Designing a nanobody against a PepSY domain-containing protein

The target is a PepSY domain-containing protein from Halotalea alkalilenta.

Target sequence: MALTWSIAPARAELDQNDALDLTEQGKILPLEEIIAQARHFHEGKLIEAMLEYHAPHYVYRLEILDEHGQVWDVLFDAASGERITTE

Starting nanobody, numbered sequentially along its chain: QVQLQESGGGLVQAGGSLRLSCAVSGSTLRILLLDWYRQAPGKQRELVASLLGSGLTLYADSVKGRFTITRDNAKNTVYLQMNSLKPEDTAVYYCHAIYRSASTFFGFDEYWGQGTQVTVSS

Predicted starting complex, target first:
Amino acid sequence: MALTWSIAPARAELDQNDALDLTEQGKILPLEEIIAQARHFHEGKLIEAMLEYHAPHYVYRLEILDEHGQVWDVLFDAASGERITTE
Amino acid sequence: QVQLQESGGGLVQAGGSLRLSCAVSGSTLRILLLDWYRQAPGKQRELVASLLGSGLTLYADSVKGRFTITRDNAKNTVYLQMNSLKPEDTAVYYCHAIYRSASTFFGFDEYWGQGTQVTVSS
Repeated sequence: MALTWSIAPARAELDQNDALDLTEQGKILPLEEIIAQARHFHEGKLIEAMLEYHAPHYVYRLEILDEHGQVWDVLFDAASGERITTE
Repeated sequence: QVQLQESGGGLVQAGGSLRLSCAVSGSTLRILLLDWYRQAPGKQRELVASLLGSGLTLYADSVKGRFTITRDNAKNTVYLQMNSLKPEDTAVYYCHAIYRSASTFFGFDEYWGQGTQVTVSS
């Protein structure tokens, strides 16, 4: 339990310009395709998305507000569009 | 601001066709995707068709081959062509859009139309 100090593993938030560059390079899927995938897993209102780098993978993190008022973080591999079921 | 207005609903006999329209007013910049949903009495709203900003179209299995989503960019209008209609297609049909927010990097704005009734009689 004391080995959690790696609070900065190879994981970083990327900005909009990075997301556009990576999409243009074909390294990640366009955000709208990830949104389409997310509808299969969570009903609710899409609040926000973030693009993160969890070396060596790019990850979309979507925040979804459900009908009960709970906010969920839903993760997708940005290259494949597949749901990441961790945590 | 952005408003979505559906039209083209009505009463039609089974086997018939209708074309729904969704006029988009306001800016169309930053549209990520455009959808048609439907809600039958006593059922949850369900996704019928999507047109993604990439041009990709997606359809529910129950409507594949019968419904076609298209967009006329000059008129800022989204269409749903519905052919070979069945009584189970009876529902209120809603236009829906997701925009990337202009004010936050990854925020979203969602807009819904008021709906148009489609009734398919046997």

Every structure and every effect on binding described here is computed by a model, not measured.

Round 1. What do F106→R, F108→N and E110→D do together in the binder's CDR3? F106 lies against target D15, A49 and M50, and F108 against L31, I35 and L46 through A49. Their backbones pair with target A49 and I47 respectively, while E110 hydrogen-bonds to the backbone of target L46.

Prediction: The variant is a far poorer predicted binder, and the model cannot place it reliably. Putting polar side chains on a largely hydrophobic surface is a plausible cause, though no single replacement can be blamed. The starting design remains the incumbent, the best so far.

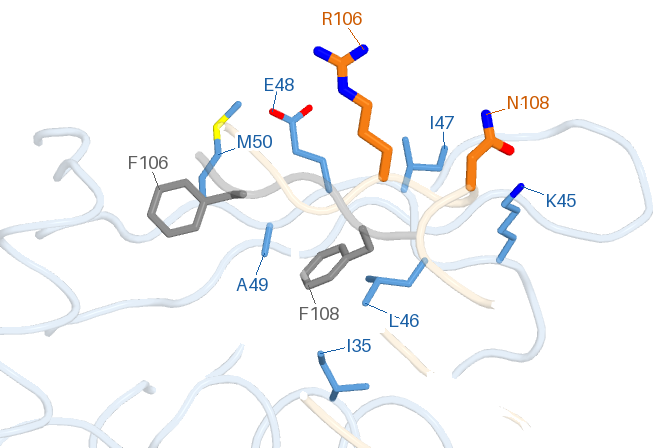
F108→N and F106→R, overlaid on the earlier pose near target I35, I47 and M50, with old side chains gray, new ones orange and target residues blue. These views use one predicted model apiece and draw its polar contacts as dashes; only those that persist from model to model count as bonds in the text.

Round 2. How does F105→P fare, replacing a CDR3 ring that rests on target D15 and Q16?

Prediction: It is computed to be favorable and is carried forward. P105 makes no lasting target contact, binder S54 gains a hydrogen bond to target E33, and binder E110 loses its bond to target L46. Proline may help by restricting the shape of the loop.

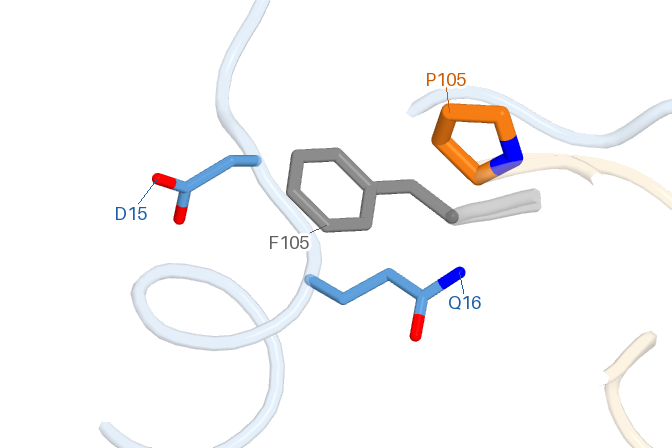
F105→P beside target D15 and Q16.

Round 3. What follows from S54→N in CDR2? The serine touches target P30, makes a backbone hydrogen bond with E32 and also hydrogen-bonds to E33.

Prediction: Computed binding is about the same, so the incumbent stays. Asparagine gives up the P30 contact but keeps both bonds, suggesting that another compact polar residue can serve here.

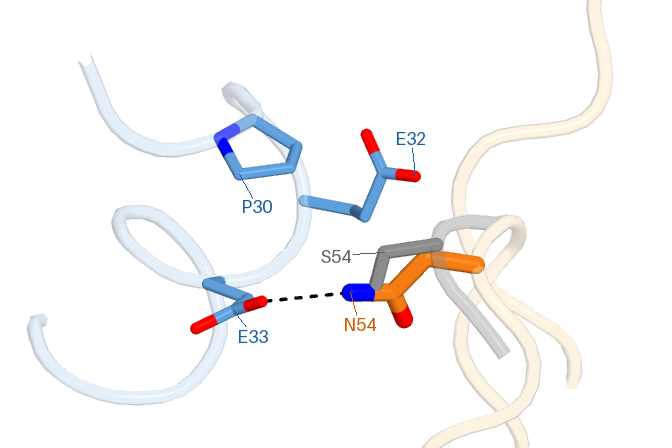
S54→N with target P30, E32 and E33.

Round 4. What is the effect of L58→N, at a CDR2 leucine that only grazes target A36?

Prediction: This design is predicted to bind more weakly and is set aside. N58 has no persistent partner on the target, but so faint an original contact hardly explains the loss.

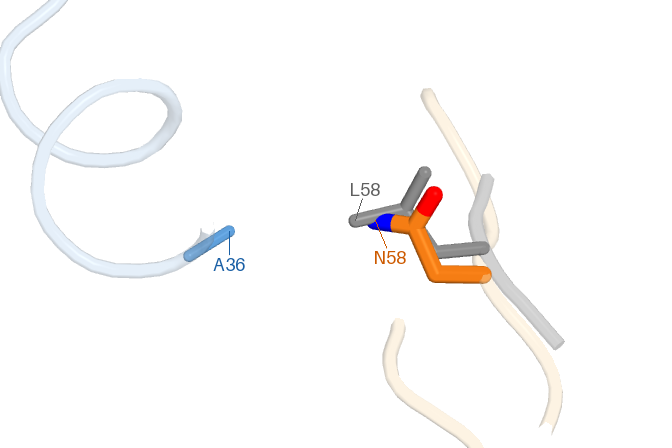
L58→N near target A36.

Round 5. How do L33→G, L52→S and G107→R act together? L33 in CDR1 sits against target I35 and R39, L52 in CDR2 against target E32, E33 and A36, and G107 in CDR3 just brushes target I47.

Prediction: A large predicted loss leaves the incumbent in place, and no dependable binding arrangement emerges. Removing both leucines probably strips packing from the target's helix, although this round cannot separate the replacements.

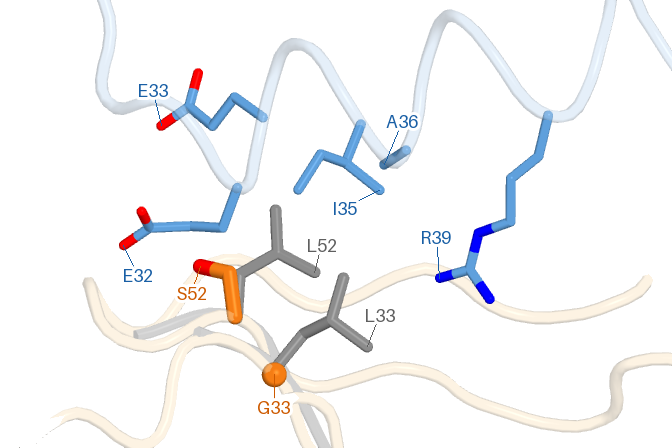
L52→S and L33→G, overlaid on the earlier pose beside target E32, E33, I35, A36 and R39.

Round 6. What does G53→A do in CDR2, where the glycine scarcely reaches target E32?

Prediction: The result is a better predicted binder and the new incumbent. A53 now packs against target E32, as do binder L33 and S54. The added methyl group may fill a small gap or steady the loop against the helix.

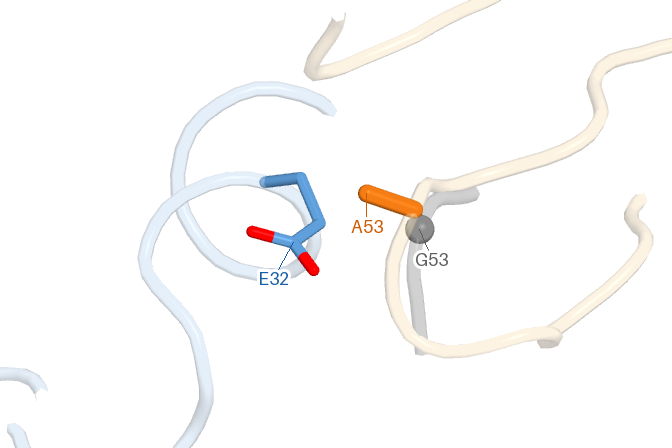
G53→A next to target E32.

Round 7. What comes of combining L52→Y, S54→L and P105→Q? In CDR2, L52 contacts target E32 and E33, while S54 hydrogen-bonds to both and touches P30. P105 in CDR3 only skims target Q16.

Prediction: By the model, the variant is much less likely to bind, and it is dropped. Its position on the target is uncertain. Larger CDR2 side chains may crowd the helix, and losing the proline may contribute.

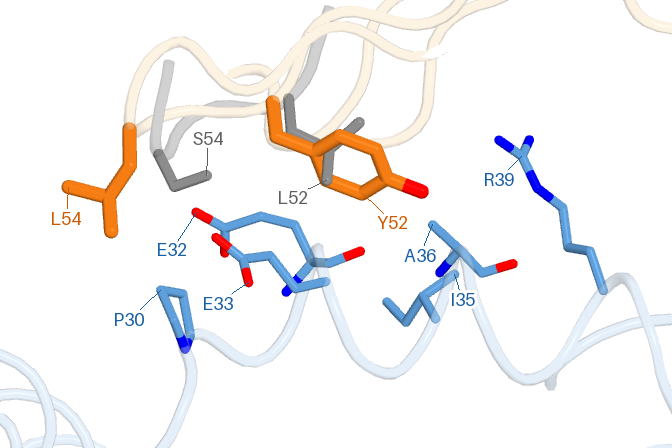
S54→L and L52→Y, overlaid on the earlier pose near target P30, E32 and E33.

Round 8. How does the design respond to L56→M, at a CDR2 leucine lying against target E33?

Prediction: Modelled binding is essentially unchanged, and leucine stays. Methionine touches the same glutamate, so the exact shape of this side chain seems to matter little.

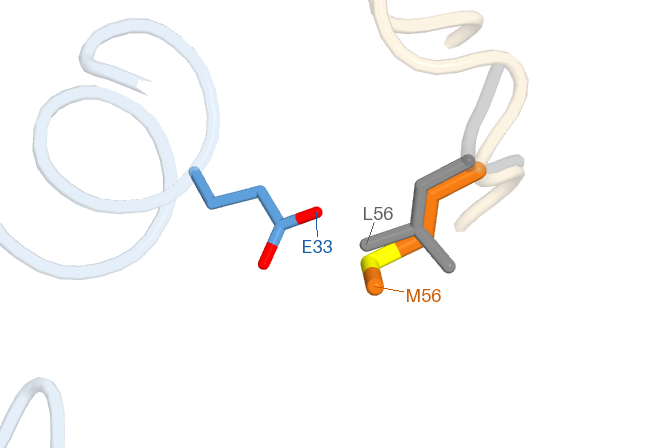
L56→M beside target E33.

Round 9. What about S54→M? In the incumbent, this CDR2 serine nestles against target P30 and E32 and hydrogen-bonds with E32 and E33.

Prediction: The replacement is computed to be strongly unfavorable and is not kept. The model finds no trustworthy placement for the binder. A long nonpolar side chain probably fits badly in this close, polar spot.

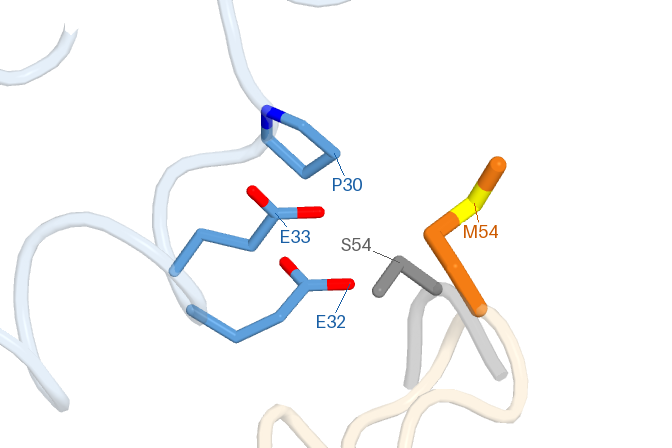
S54→M with target P30, E32 and E33.

Round 10. How does S54→T fare, keeping a hydroxyl and adding a methyl where the serine bonds with target E32 and E33?

Prediction: It gives a poorer predicted binder, so serine stays. T54 still touches target P30 and E32, but both hydrogen bonds disappear, along with the packing of binder A53 on E32. Since asparagine is tolerated, threonine's branch right beside the backbone may be what upsets the geometry.

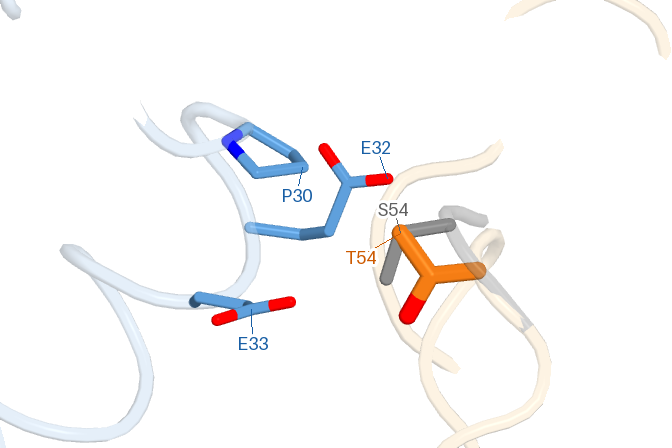
S54→T among target P30, E32 and E33.

Round 11. What happens with L56→R, which puts a positive charge where the CDR2 leucine meets target E33?

Prediction: There is no clear predicted gain or loss, and the incumbent stands. R56 forms a salt bridge with E33, while binder Y37 loses its hydrogen bond to target R39 and binder S54 its contact with target P30. Those losses, or the cost of drawing the charges out of water, may offset the bridge.

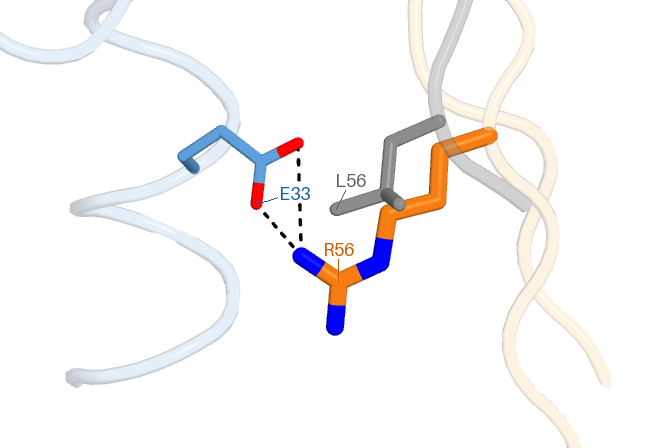
L56→R beside target E33.

Round 12. What do L52→N, A53→R and E110→W do as a set? In CDR2, L52 rests on target E32 and E33, and A53 on E32. E110 in CDR3 lightly touches target K45 and L46.

Prediction: The set is predicted to bind far more weakly and is discarded. With no reliable complex to inspect, the cause is open: lost leucine packing and crowding by either large newcomer are all possible.

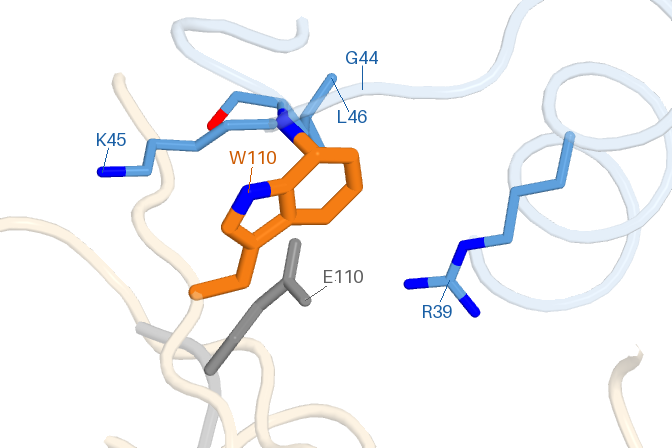
E110→W near target R39, G44, K45 and L46.

Round 13. How do L56→R, G107→R and F108→L combine? L56 in CDR2 touches target E33. In CDR3, G107 grazes target I47 and E48, and F108 covers target L31, I35 and L46 through A49.

Prediction: This is a large predicted gain, and all three replacements enter the incumbent. R56 forms its salt bridge with target E33, and R107 only brushes target I47. L108 no longer reaches target L31 or A49, but keeps the other contacts and pairs its backbone with I47. Binder L32 now meets target L31, and binder T104 touches target D15 and makes a backbone hydrogen bond with Q16.

The smaller leucine may let the loops settle differently, and arginine may suit the acidic surroundings. L56→R alone is neutral in round 11, which points to the CDR3 replacements or to the combination.

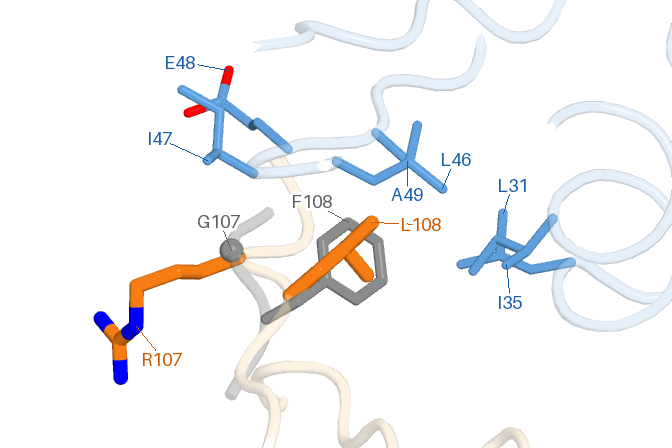
F108→L and G107→R with target L31, I35 and L46 through A49.

Round 14. What does L32→F do in CDR1, where the binder's leucine lies against target L31 and E32?

Prediction: The variant is a much poorer predicted binder, and L32 is retained. The ring keeps those contacts and adds target I35, but hydrogen bonds from binder Y37 to target R39 and from binder S54 to target E33 are lost. The extra bulk may push the binder out of register.

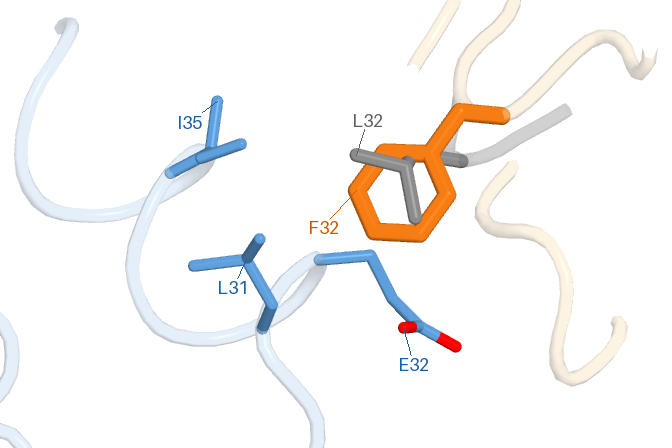
Binder L32→F beside target L31, E32 and I35.

Round 15. How does F106→W fare in CDR3? The phenylalanine sits among target Q16, A19, L31 and A49, its backbone paired with A49.

Prediction: Tryptophan is computed to be highly unfavorable and is not adopted. It keeps the backbone pairing and reaches target L14, D15, M50 and L51, but leaves A19 and L31. Binder T104 loses its hydrogen bond with target Q16 and its packing on D15 and M50. The larger ring seems to sit elsewhere and displace its neighbor.

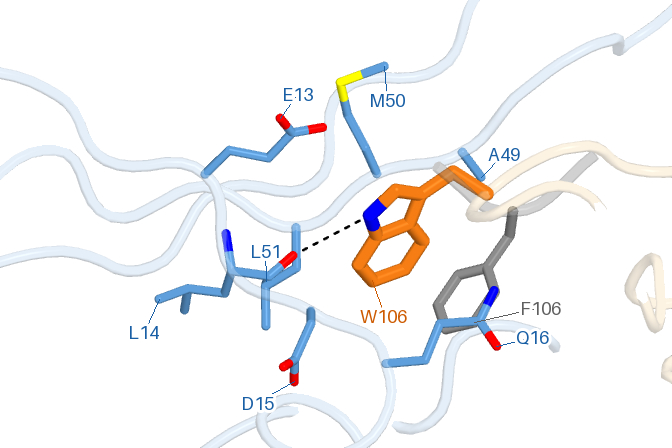
F106→W with target L14, D15, Q16, A49, M50 and L51.

Round 16. What follows from A102→V, S103→A and F106→G in CDR3? A102 skims target Q16, S103 rests against it, and F106 contacts target Q16, A19, L31 and A49.

Prediction: Binding is far less likely, by the model, so the incumbent holds. V102 and A103 have no stable target contacts, and G106 keeps only the backbone bond with A49. Removing the ring is a likely contributor, though its share is not isolated.

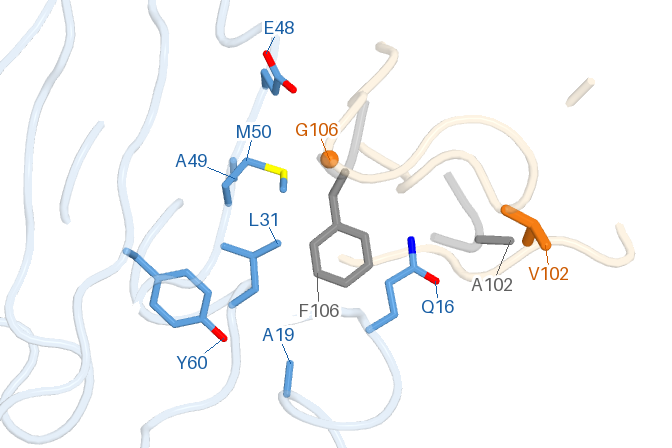
F106→G and A102→V near target Q16, A19, L31 and A49.

Round 17. What does R107→G do, restoring the original CDR3 glycine where arginine only brushes target I47?

Prediction: The reversal brings a large predicted loss, so R107 stays and evidently matters in this design. Glycine grazes target I47 and E48, and these direct contacts do not explain the result. Elsewhere, binder L32 and T104 lose packing, and binder S54 loses its bond to target E33. Arginine may act through attraction to the acidic target, or by making the loop less flexible than glycine does.

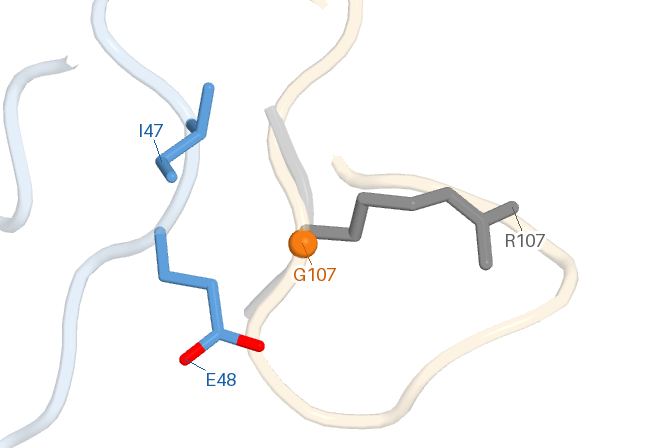
R107→G beside target I47 and E48.

Round 18. What is the effect of S54→Y, at the CDR2 serine that touches target E32 and hydrogen-bonds with E32 and E33?

Prediction: The design is predicted to bind much more weakly, and serine is kept. Y54 touches only target P30 and makes neither bond, while binder T104 loses its bond with target Q16. As with methionine, the side chain is probably too large for the site.

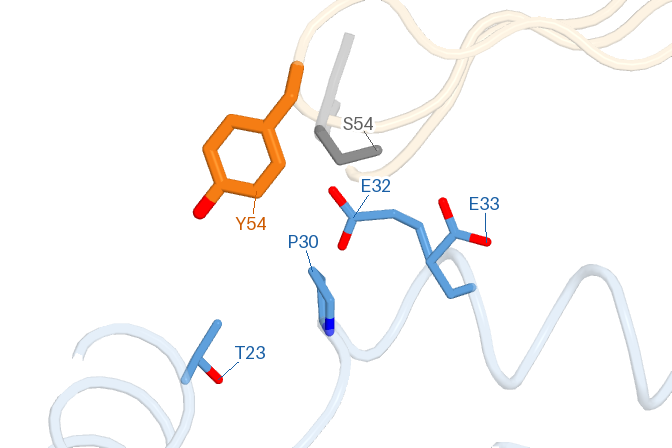
S54→Y with target T23, P30, E32 and E33.

The best design overall comes from round 13 and carries G53→A, L56→R, F105→P, G107→R and F108→L. It is a far better predicted binder than the start, and the model is confident of its interface.

Final sequence: QVQLQESGGGLVQAGGSLRLSCAVSGSTLRILLLDWYRQAPGKQRELVASLLASGRTLYADSVKGRFTITRDNAKNTVYLQMNSLKPEDTAVYYCHAIYRSASTPFRLDEYWGQGTQVTVSS

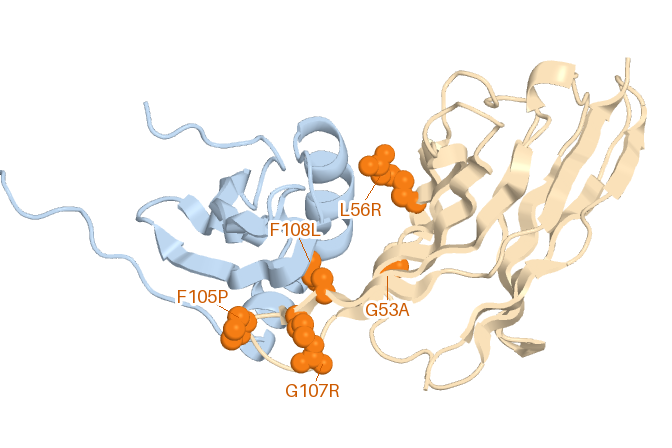
The whole final complex, with the target pale blue, the binder pale orange and side chains that differ from the start as orange spheres.

The predictions favor a binder that holds both a strand and a helix of this target. On the strand, CDR3 positions 106 and 108 pair their backbones with target A49 and I47 and supply hydrophobic side chains. Phenylalanine is preferred to tryptophan at 106, and the best design has leucine at 108, though that replacement is never tested alone. Proline at 105 and arginine at 107 are favored despite little direct contact, while binder S103 and T104 lie against target Q16.

On the helix, the favored design uses modest aliphatic side chains: binder L32, L33, L52 and A53 cover target L31, E32, E33 and I35. Binder position 54 does best with serine or asparagine, which preserve the hydrogen bonds with target E32 and E33. Position 56 accepts leucine, methionine or arginine, and 58 prefers leucine to asparagine. Target R39 is held by a salt bridge from binder D35, hydrogen bonds from Y37 and S50, and packing from L47, none of which is varied here.

The predictions argue against extra bulk at binder positions 32, 54 and 106, threonine at 54, glycine at 107, and removing several hydrophobic contacts at once. A larger side chain that touches more of the target can still give a poorer predicted binder when hydrogen bonds elsewhere are lost.